A proline, set among aspartates in a loop, was the most distinctive residue of the site addressed on the group-specific protein from Bacillus. The binder was a helical miniprotein of 78 residues. Its structures and every effect on binding were computed estimates, presumably reasonable, and none was measured.

Target: MISVKSYIKNDKIITSLDNIESNFLEYFIHFDNAKCLELVIDFDYMEGAIIINYYGNTILGFKELDMIDQLWSYFINAIEELFENQNDVSFDFPDQPLEVKMQVISQEQILLSIAGEKTCFNKDELLLTLLKGAENFFDILKECPDEYLVEQSNNELKRIEKLLNKLNI

Starting binder: MRRRRRFDFREWVSDYLEVFDDDDEEEVEAILELVEYAGDDREGQRAVYEKLRPVVYANEDNLREWRRRRRRRRRRRQ

Modelled complex:
């Protein structure tokens, strides 16, 4: 079972990453409804974390916090490339030297590599879960007071809708 | 392999050195040598990054200054 959740950083300063996975509620807000927008410190520097778990194993965690709106856009770009006849796509995180790779290895299997650690997933299950996570994120962000982010969110939602339709075939 | 979005590690290290001014010229030179050795290899760059990241998070003053620098850097990019 694949789980994907978005968190945004609150205004408290993280002084140590050593125990962030057990103390994440001190620093992060589960980005699950529009009221969370009232807690965003800076819409021009939205720190957050995309949390990916697979059968209880953490694939991507709170230590890998970054510019979450850009990171979601980069995931969407990669998924579009996979549908546009590329079997091997990659990108870096927005603000750290951390590479993500997606490698289609069969009709039903995809290899997700984050910082060299590889995990094999059912392809359609991973892509659907990521697209739904991105959809949830931008469904919330489109309600923010920043006109640029609203436009970006609506554009991303249109991209996501097209990709979701391709998966139903 | 074509990279669509790239992270500029040399720029990141430059910002790091400016924010966390180190009077020890030998340490600054050692960091720059590690960056040069890593080149464009993401695994090597990540190893250097992980060595430097704890300094950024060591205390509130470090982290606050770092975030201020990174906000300014991002604004200058188009």

The proline was the target's Pro97, and the binder's Phe7, Phe9, Arg42, Gln45 and Tyr49 gathered around it. The binder's fourth helix ran across the target's Ile13, Tyr45 and Met67. The starting design served as the first running best, and each mutant was built on the running best of the moment.

## Positions 7 and 45

Next to the running best, the mutant with asparagine in place of Phe7 and methionine in place of Gln45 was predicted to bind worse. Phe7, in the binder's opening loop, had lain against the target's Asp92, Asp95, Gln96 and Pro97, with a backbone hydrogen bond to Asp92. Asparagine held none of these, and the binder's Arg5 lost its backbone pairing with Asp92. Met45, in the third helix, still touched Pro97, so the missing ring was the likelier cause.

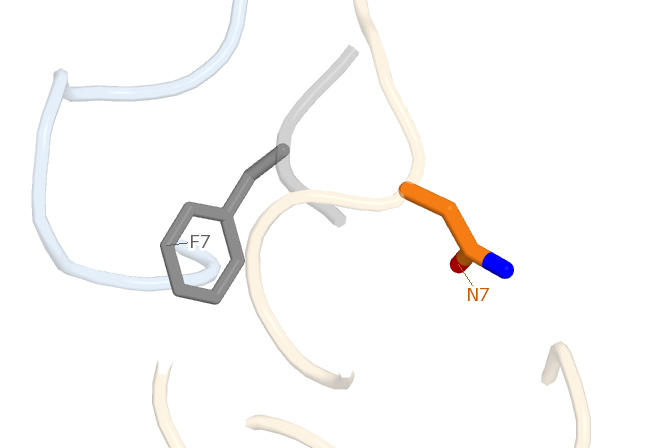
Asparagine in place of Phe7, with the old binder laid onto the new pose and no target residue near enough to draw; close-ups show old side chains gray, new ones orange and target residues blue. Throughout, dashed lines are the polar contacts of just the one model drawn; the text follows the consensus of the predictions, so the two can differ.

## Positions 4 and 78

With lysine in place of Arg4 and arginine in place of Gln78, the binder showed a predicted gain in affinity. Lys4 gave up a salt bridge to the target's Glu81. At the other end of the chain, where glutamine had found no steady partner, Arg78 bridged to the target's Asp44 and Asp146 and rested on Tyr148. A positive charge plausibly suited that acidic patch. Both replacements were carried forward.

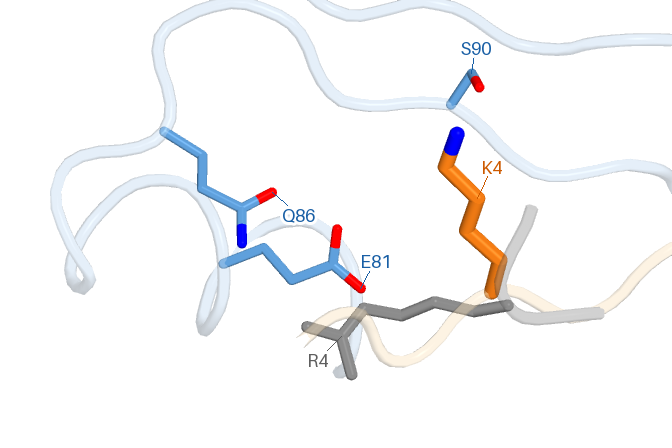
Lysine in place of Arg4, near the target's Glu81, Gln86 and Ser90.

## Positions 58 and 59

For isoleucine in place of Ala58 with lysine in place of Asn59, computed binding was weaker than that of the running best. Both original residues, at the end of the binder's third helix, had only grazed the target's Ile13. Ile58 reached Thr15, while Lys59 held no lasting contact. The binder's Phe9, Arg42 and Gln45 all came away from Pro97, suggesting that added bulk here disturbed the fit elsewhere.

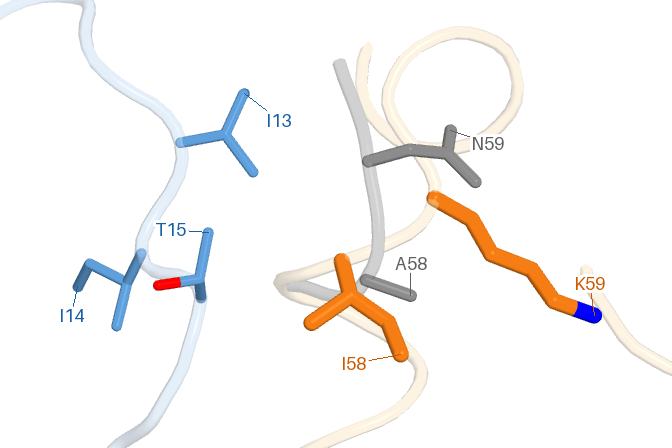
Isoleucine in place of Ala58 and lysine in place of Asn59, beside the target's Ile13, Ile14 and Thr15.

## Position 66

Swapping in lysine in place of Trp66 left a much weaker binder in the prediction. This tryptophan of the fourth helix had merely brushed the target's Tyr45, so its direct contact did not explain the loss. The pose shifted: new salt bridges formed to the target's Glu47 and Asp95, but the binder's Arg42 and Gln45 left Pro97, and its Arg46 lost a hydrogen bond to Gln96. The large ring may have supported the binder's own shape.

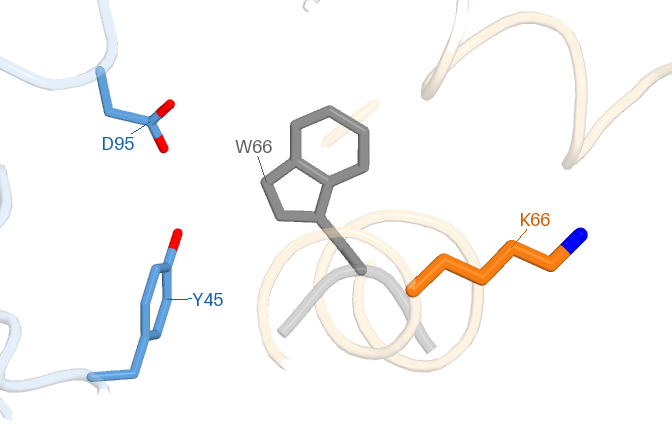
Lysine in place of Trp66, with the target's Tyr45 and Asp95.

## Position 9

Methionine in place of Phe9 appeared inconsequential for predicted binding. Both side chains lay against the target's Pro97 from the binder's first helix, so a flexible nonpolar group apparently served as well as a ring. The running best retained Phe9.

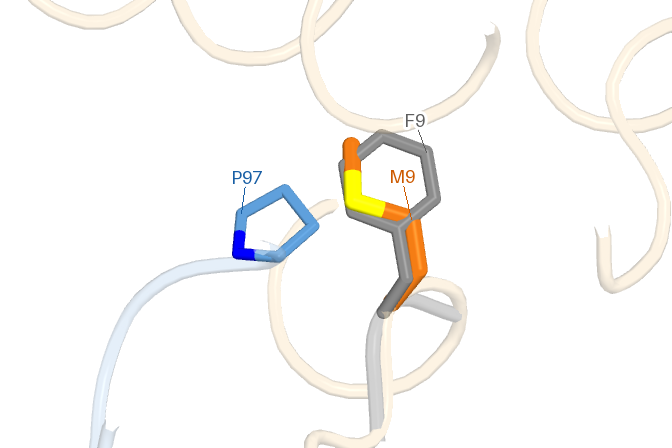
Methionine in place of Phe9, next to the target's Pro97.

## Positions 6 and 7

The mutant with asparagine in place of Arg6 and lysine in place of Phe7 was predicted to bind far worse than the running best. It could not be placed on the target with confidence, so its contacts were unknown. Arg6 had made salt bridges to the target's Asp92 and Glu99 and a hydrogen bond to Ser90. Removing that charge along with the neighboring ring probably stripped the loop of its anchorage.

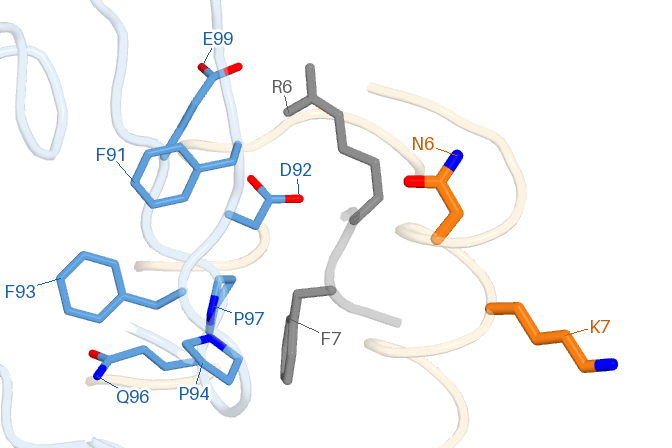
Asparagine in place of Arg6 and lysine in place of Phe7, laid onto the earlier design's pose by the target's Asp92, Pro97 and Glu99.

## Positions 7 and 58

After arginine was put in place of Phe7 and valine in place of Ala58, the binder showed a large loss in predicted affinity. Again no reliable pose emerged. Despite the target's nearby aspartates, a positive charge seemed a poor substitute for a ring lying flat on the Pro97 loop. Valine, at a position that had skimmed the target's Ile13, may also have contributed.

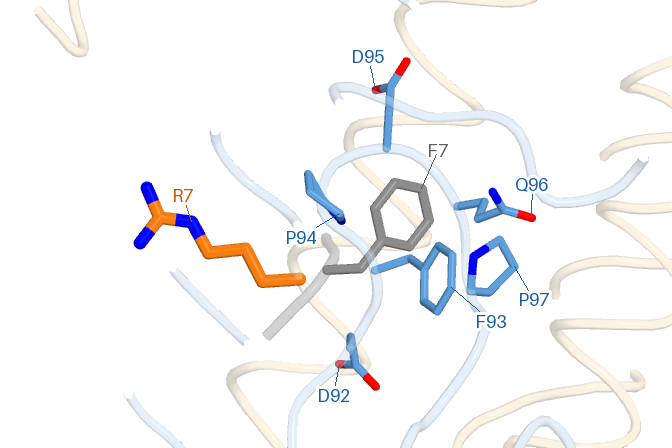
Arginine in place of Phe7, laid onto the earlier design's pose along the target's loop from Asp92 to Pro97.

## Position 74

With phenylalanine in place of Arg74, modelled binding was stronger than that of the running best. The arginine, in the binder's fourth helix, had made a salt bridge to the target's Asp69 and hydrogen bonds to Gln70 and the Asp44 backbone. The ring instead settled among Tyr45, Met67, Gln70, Pro94 and Asp95. Covering this partly nonpolar surface was probably worth more than polar bonds that compete with water. Phe74 was carried forward.

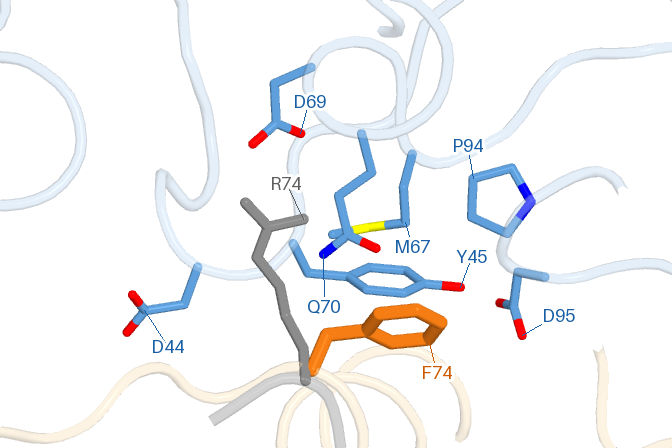
Phenylalanine in place of Arg74, among the target's Tyr45, Met67, Gln70, Pro94 and Asp95.

## Positions 7 and 70

Introducing leucine in place of Phe7 and glutamine in place of Arg70 left a binder predicted to be much weaker. Leucine kept the backbone bond to the target's Asp92 and most of the packing, but no longer reached Asp95. Gln70, in the fourth helix, still lay on Tyr45 but could not form arginine's salt bridge to Asp95. New hydrogen bonds to that aspartate from the binder's Trp12 and Trp66 evidently did not compensate. Either replacement could have been responsible.

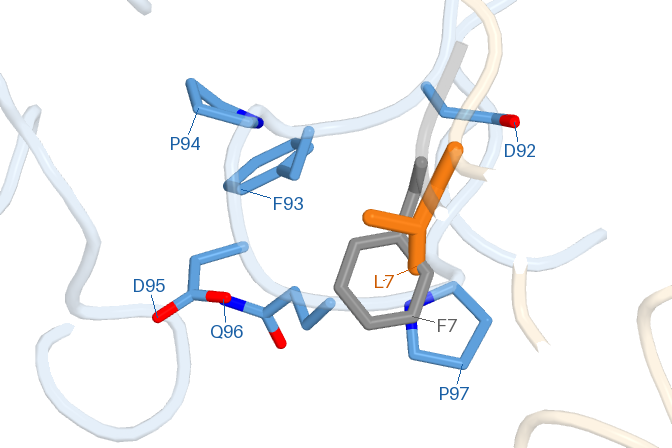
Leucine in place of Phe7, against the target's Asp92, Asp95, Gln96 and Pro97.

## Positions 42 and 67

Lysine in place of Arg42, together with glutamate in place of Arg67, appeared beneficial to computed binding. Lys42, in the third helix, preserved the salt bridge to the target's Asp92 but left Pro97. Glu67, in the fourth, stayed on Tyr45 and removed a repulsion with the target's Lys9, yet lost a hydrogen bond to Asn10 and turned a salt bridge with Glu47 into a like-charge encounter. The contacts offered no clear explanation for the gain. Both replacements were kept.

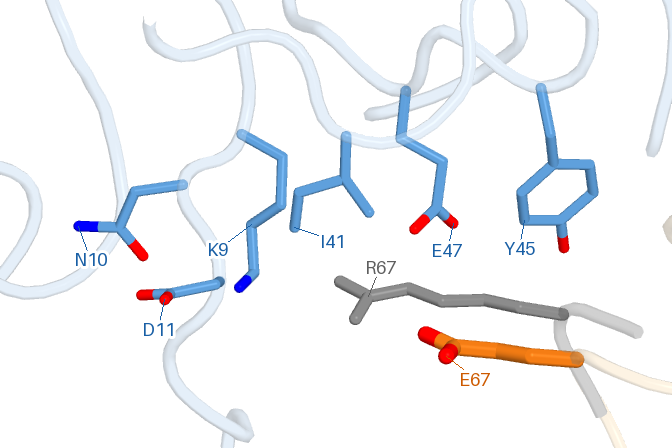
Glutamate in place of Arg67, near the target's Lys9, Asn10, Tyr45 and Glu47.

## Positions 5 and 60

Next to the running best, the mutant with glutamine in place of Arg5 and aspartate in place of Glu60 was expected to bind worse. Gln5 traded a salt bridge with the target's Glu81 for packing on Tyr74, Asn77 and Phe91 and a hydrogen bond to Asn77, while keeping the backbone pairing with Asp92. The shorter Asp60 still touched Ile13. Farther along the fourth helix, the binder's Phe74 slipped off the target's Tyr45, which may have mattered.

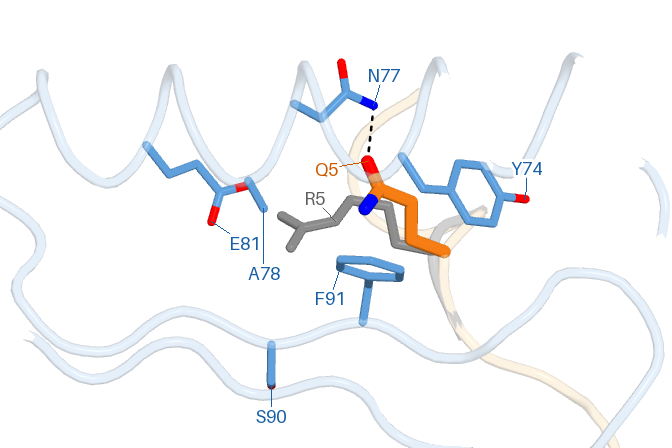
Glutamine in place of Arg5, by the target's Tyr74, Asn77, Glu81 and Phe91.

## Positions 2 and 78

With lysine in place of Arg2 and glutamine in place of Arg78, the binder showed a loss in predicted affinity. Lys2 dropped a contact with the target's Ser73. Restoring glutamine at the tail removed the salt bridges to Asp44 and Asp146, although the binder's Arg77 took over the contact with Tyr148. The binder's Phe74 also left Tyr45. The result supported a role for Arg78 without isolating it.

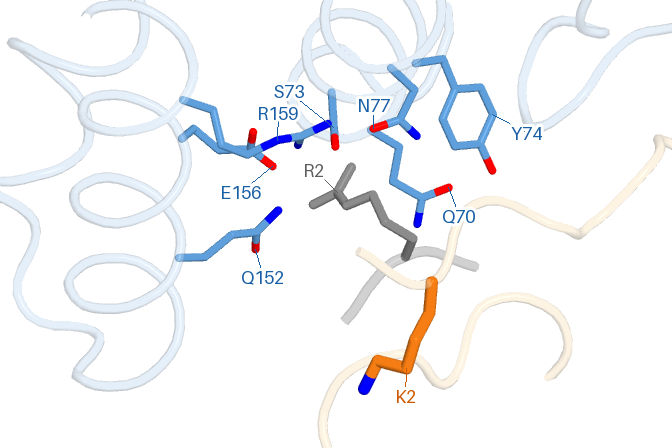
Lysine in place of Arg2, near the target's Gln70, Ser73 and Tyr74.

## Positions 5 and 63

For glutamine in place of Arg5 with glutamine in place of Leu63, predicted binding was stronger than that of the running best. Gln5 again lay on the target's Tyr74 and Asn77 and paired with the Asp92 backbone. Gln63, in the fourth helix, retained leucine's contact with Ile13 and added a hydrogen bond to the Ile14 backbone, which leucine's side chain cannot make. Since Gln5 had also featured in a weaker mutant, the difference probably lay in its partners, Gln63 here and Asp60 there. Both glutamines were carried forward.

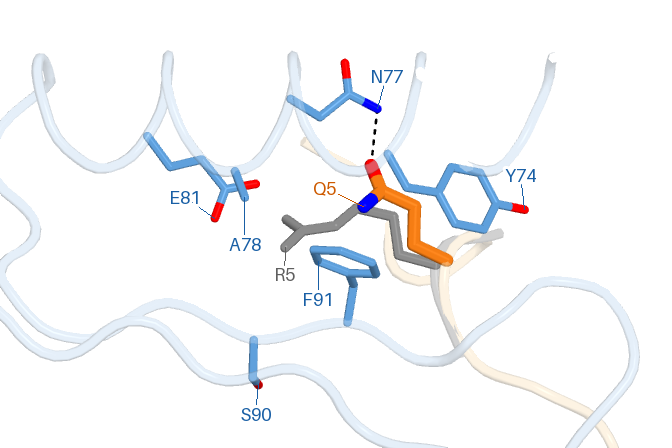
Glutamine in place of Arg5, alongside the target's Tyr74, Asn77 and Glu81.

## Positions 57 and 60

Swapping in phenylalanine in place of Tyr57 and proline in place of Glu60 left a weaker binder, as modelled. Phe57, in the third helix, kept the packing on the target's Ile14 and Leu17 and added Thr15. Pro60 scarcely reached Ile13, on which glutamate had rested, and the binder's Gln63 lost that contact too. Proline may have altered the start of the fourth helix.

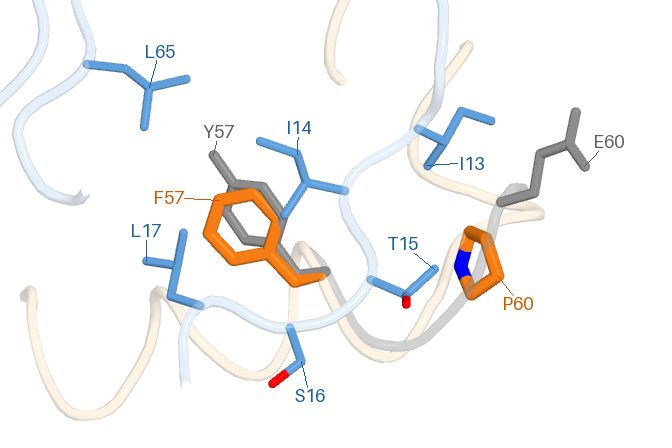
Phenylalanine in place of Tyr57 and proline in place of Glu60, facing the target's Ile13, Ile14, Thr15 and Leu17.

## Positions 36 and 57

Aspartate in place of Glu36, with phenylalanine in place of Tyr57, appeared to make little difference to predicted binding. Neither acid engaged the target from the binder's second helix, and Phe57 covered the target's Ile14 and Leu17 as tyrosine had. The hydroxyl thus seemed dispensable, pointing to Pro60 as the liability in the preceding mutant. Neither replacement was adopted.

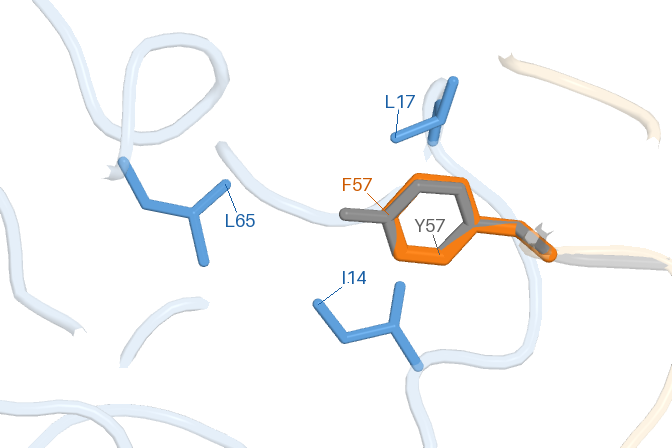
Phenylalanine in place of Tyr57, with the target's Ile14, Leu17 and Leu65.

## Positions 2 and 64

The mutant with proline in place of Arg2 and proline in place of Arg64 was predicted to bind far worse than the running best. Position 2 had no steady contact before or after. Arg64 had held the target's Asp11 by a salt bridge and a backbone hydrogen bond, and had leaned on Ile13. Proline lost all of this and, lacking a backbone amide hydrogen, probably distorted the fourth helix. Consistent with that, the binder's Glu60 left Ile13 and its Gln63 lost the bond to Ile14.

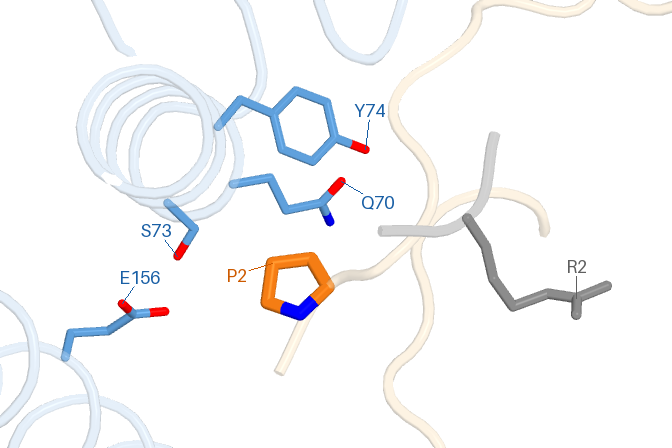
Proline in place of Arg2, with the old binder laid onto the new pose, near the target's Gln70, Ser73, Tyr74 and Glu156.

## What the predictions favored

The best design overall carried Lys4, Gln5, Lys42, Gln63, Glu67, Phe74 and Arg78. Its interface was modelled with confidence, and it was predicted to bind far better than the starting design.

Final binder: MRRKQRFDFREWVSDYLEVFDDDDEEEVEAILELVEYAGDDKEGQRAVYEKLRPVVYANEDNQREWERRRRRRFRRRR

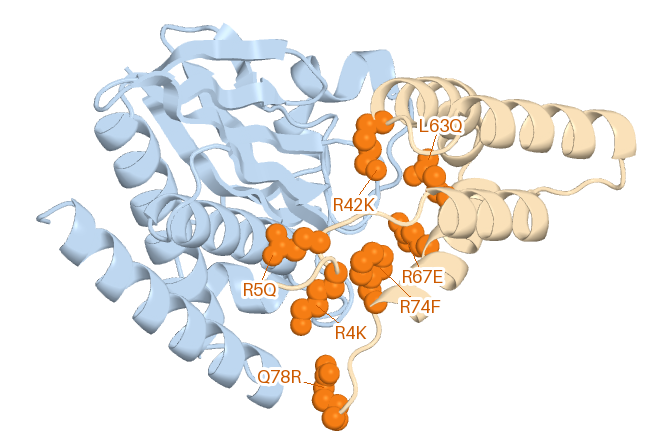
The whole final complex, with the target pale blue, the binder pale orange and side chains that differ from the start as orange spheres.

The predictions favored aromatic rings on both sides of the target's Pro94 and Asp95: the binder's Phe7 reaching Pro97, and its Phe74 reaching Tyr45 and Met67. Phe74 was the only gain traced to a single replacement. Every mutant lacking Phe7 fared worse, although each carried a second change. Position 9 accepted phenylalanine or methionine against Pro97, and position 57 either tyrosine or phenylalanine against Ile14 and Leu17.

Around these nonpolar contacts, the favored design matched the target's acids with basic residues: Arg6 and Lys42 at Asp92, Arg64 at Asp11, Arg70 at Asp95, and Arg78 at Asp44 and Asp146. It also paired the backbone of position 5 with the target's Asp92 and offered a hydrogen-bonding side chain to Ile14 from position 63. Salt bridges were not uniformly needed, since improved mutants gave them up at binder positions 4, 5, 67 and 74.

The predictions argued against lysine in place of Trp66, slight as that tryptophan's contact was. Less directly, they disfavored replacing Phe7, adding bulk at position 58, shortening Glu60, and placing proline at position 60 or 64 of the binder's fourth helix.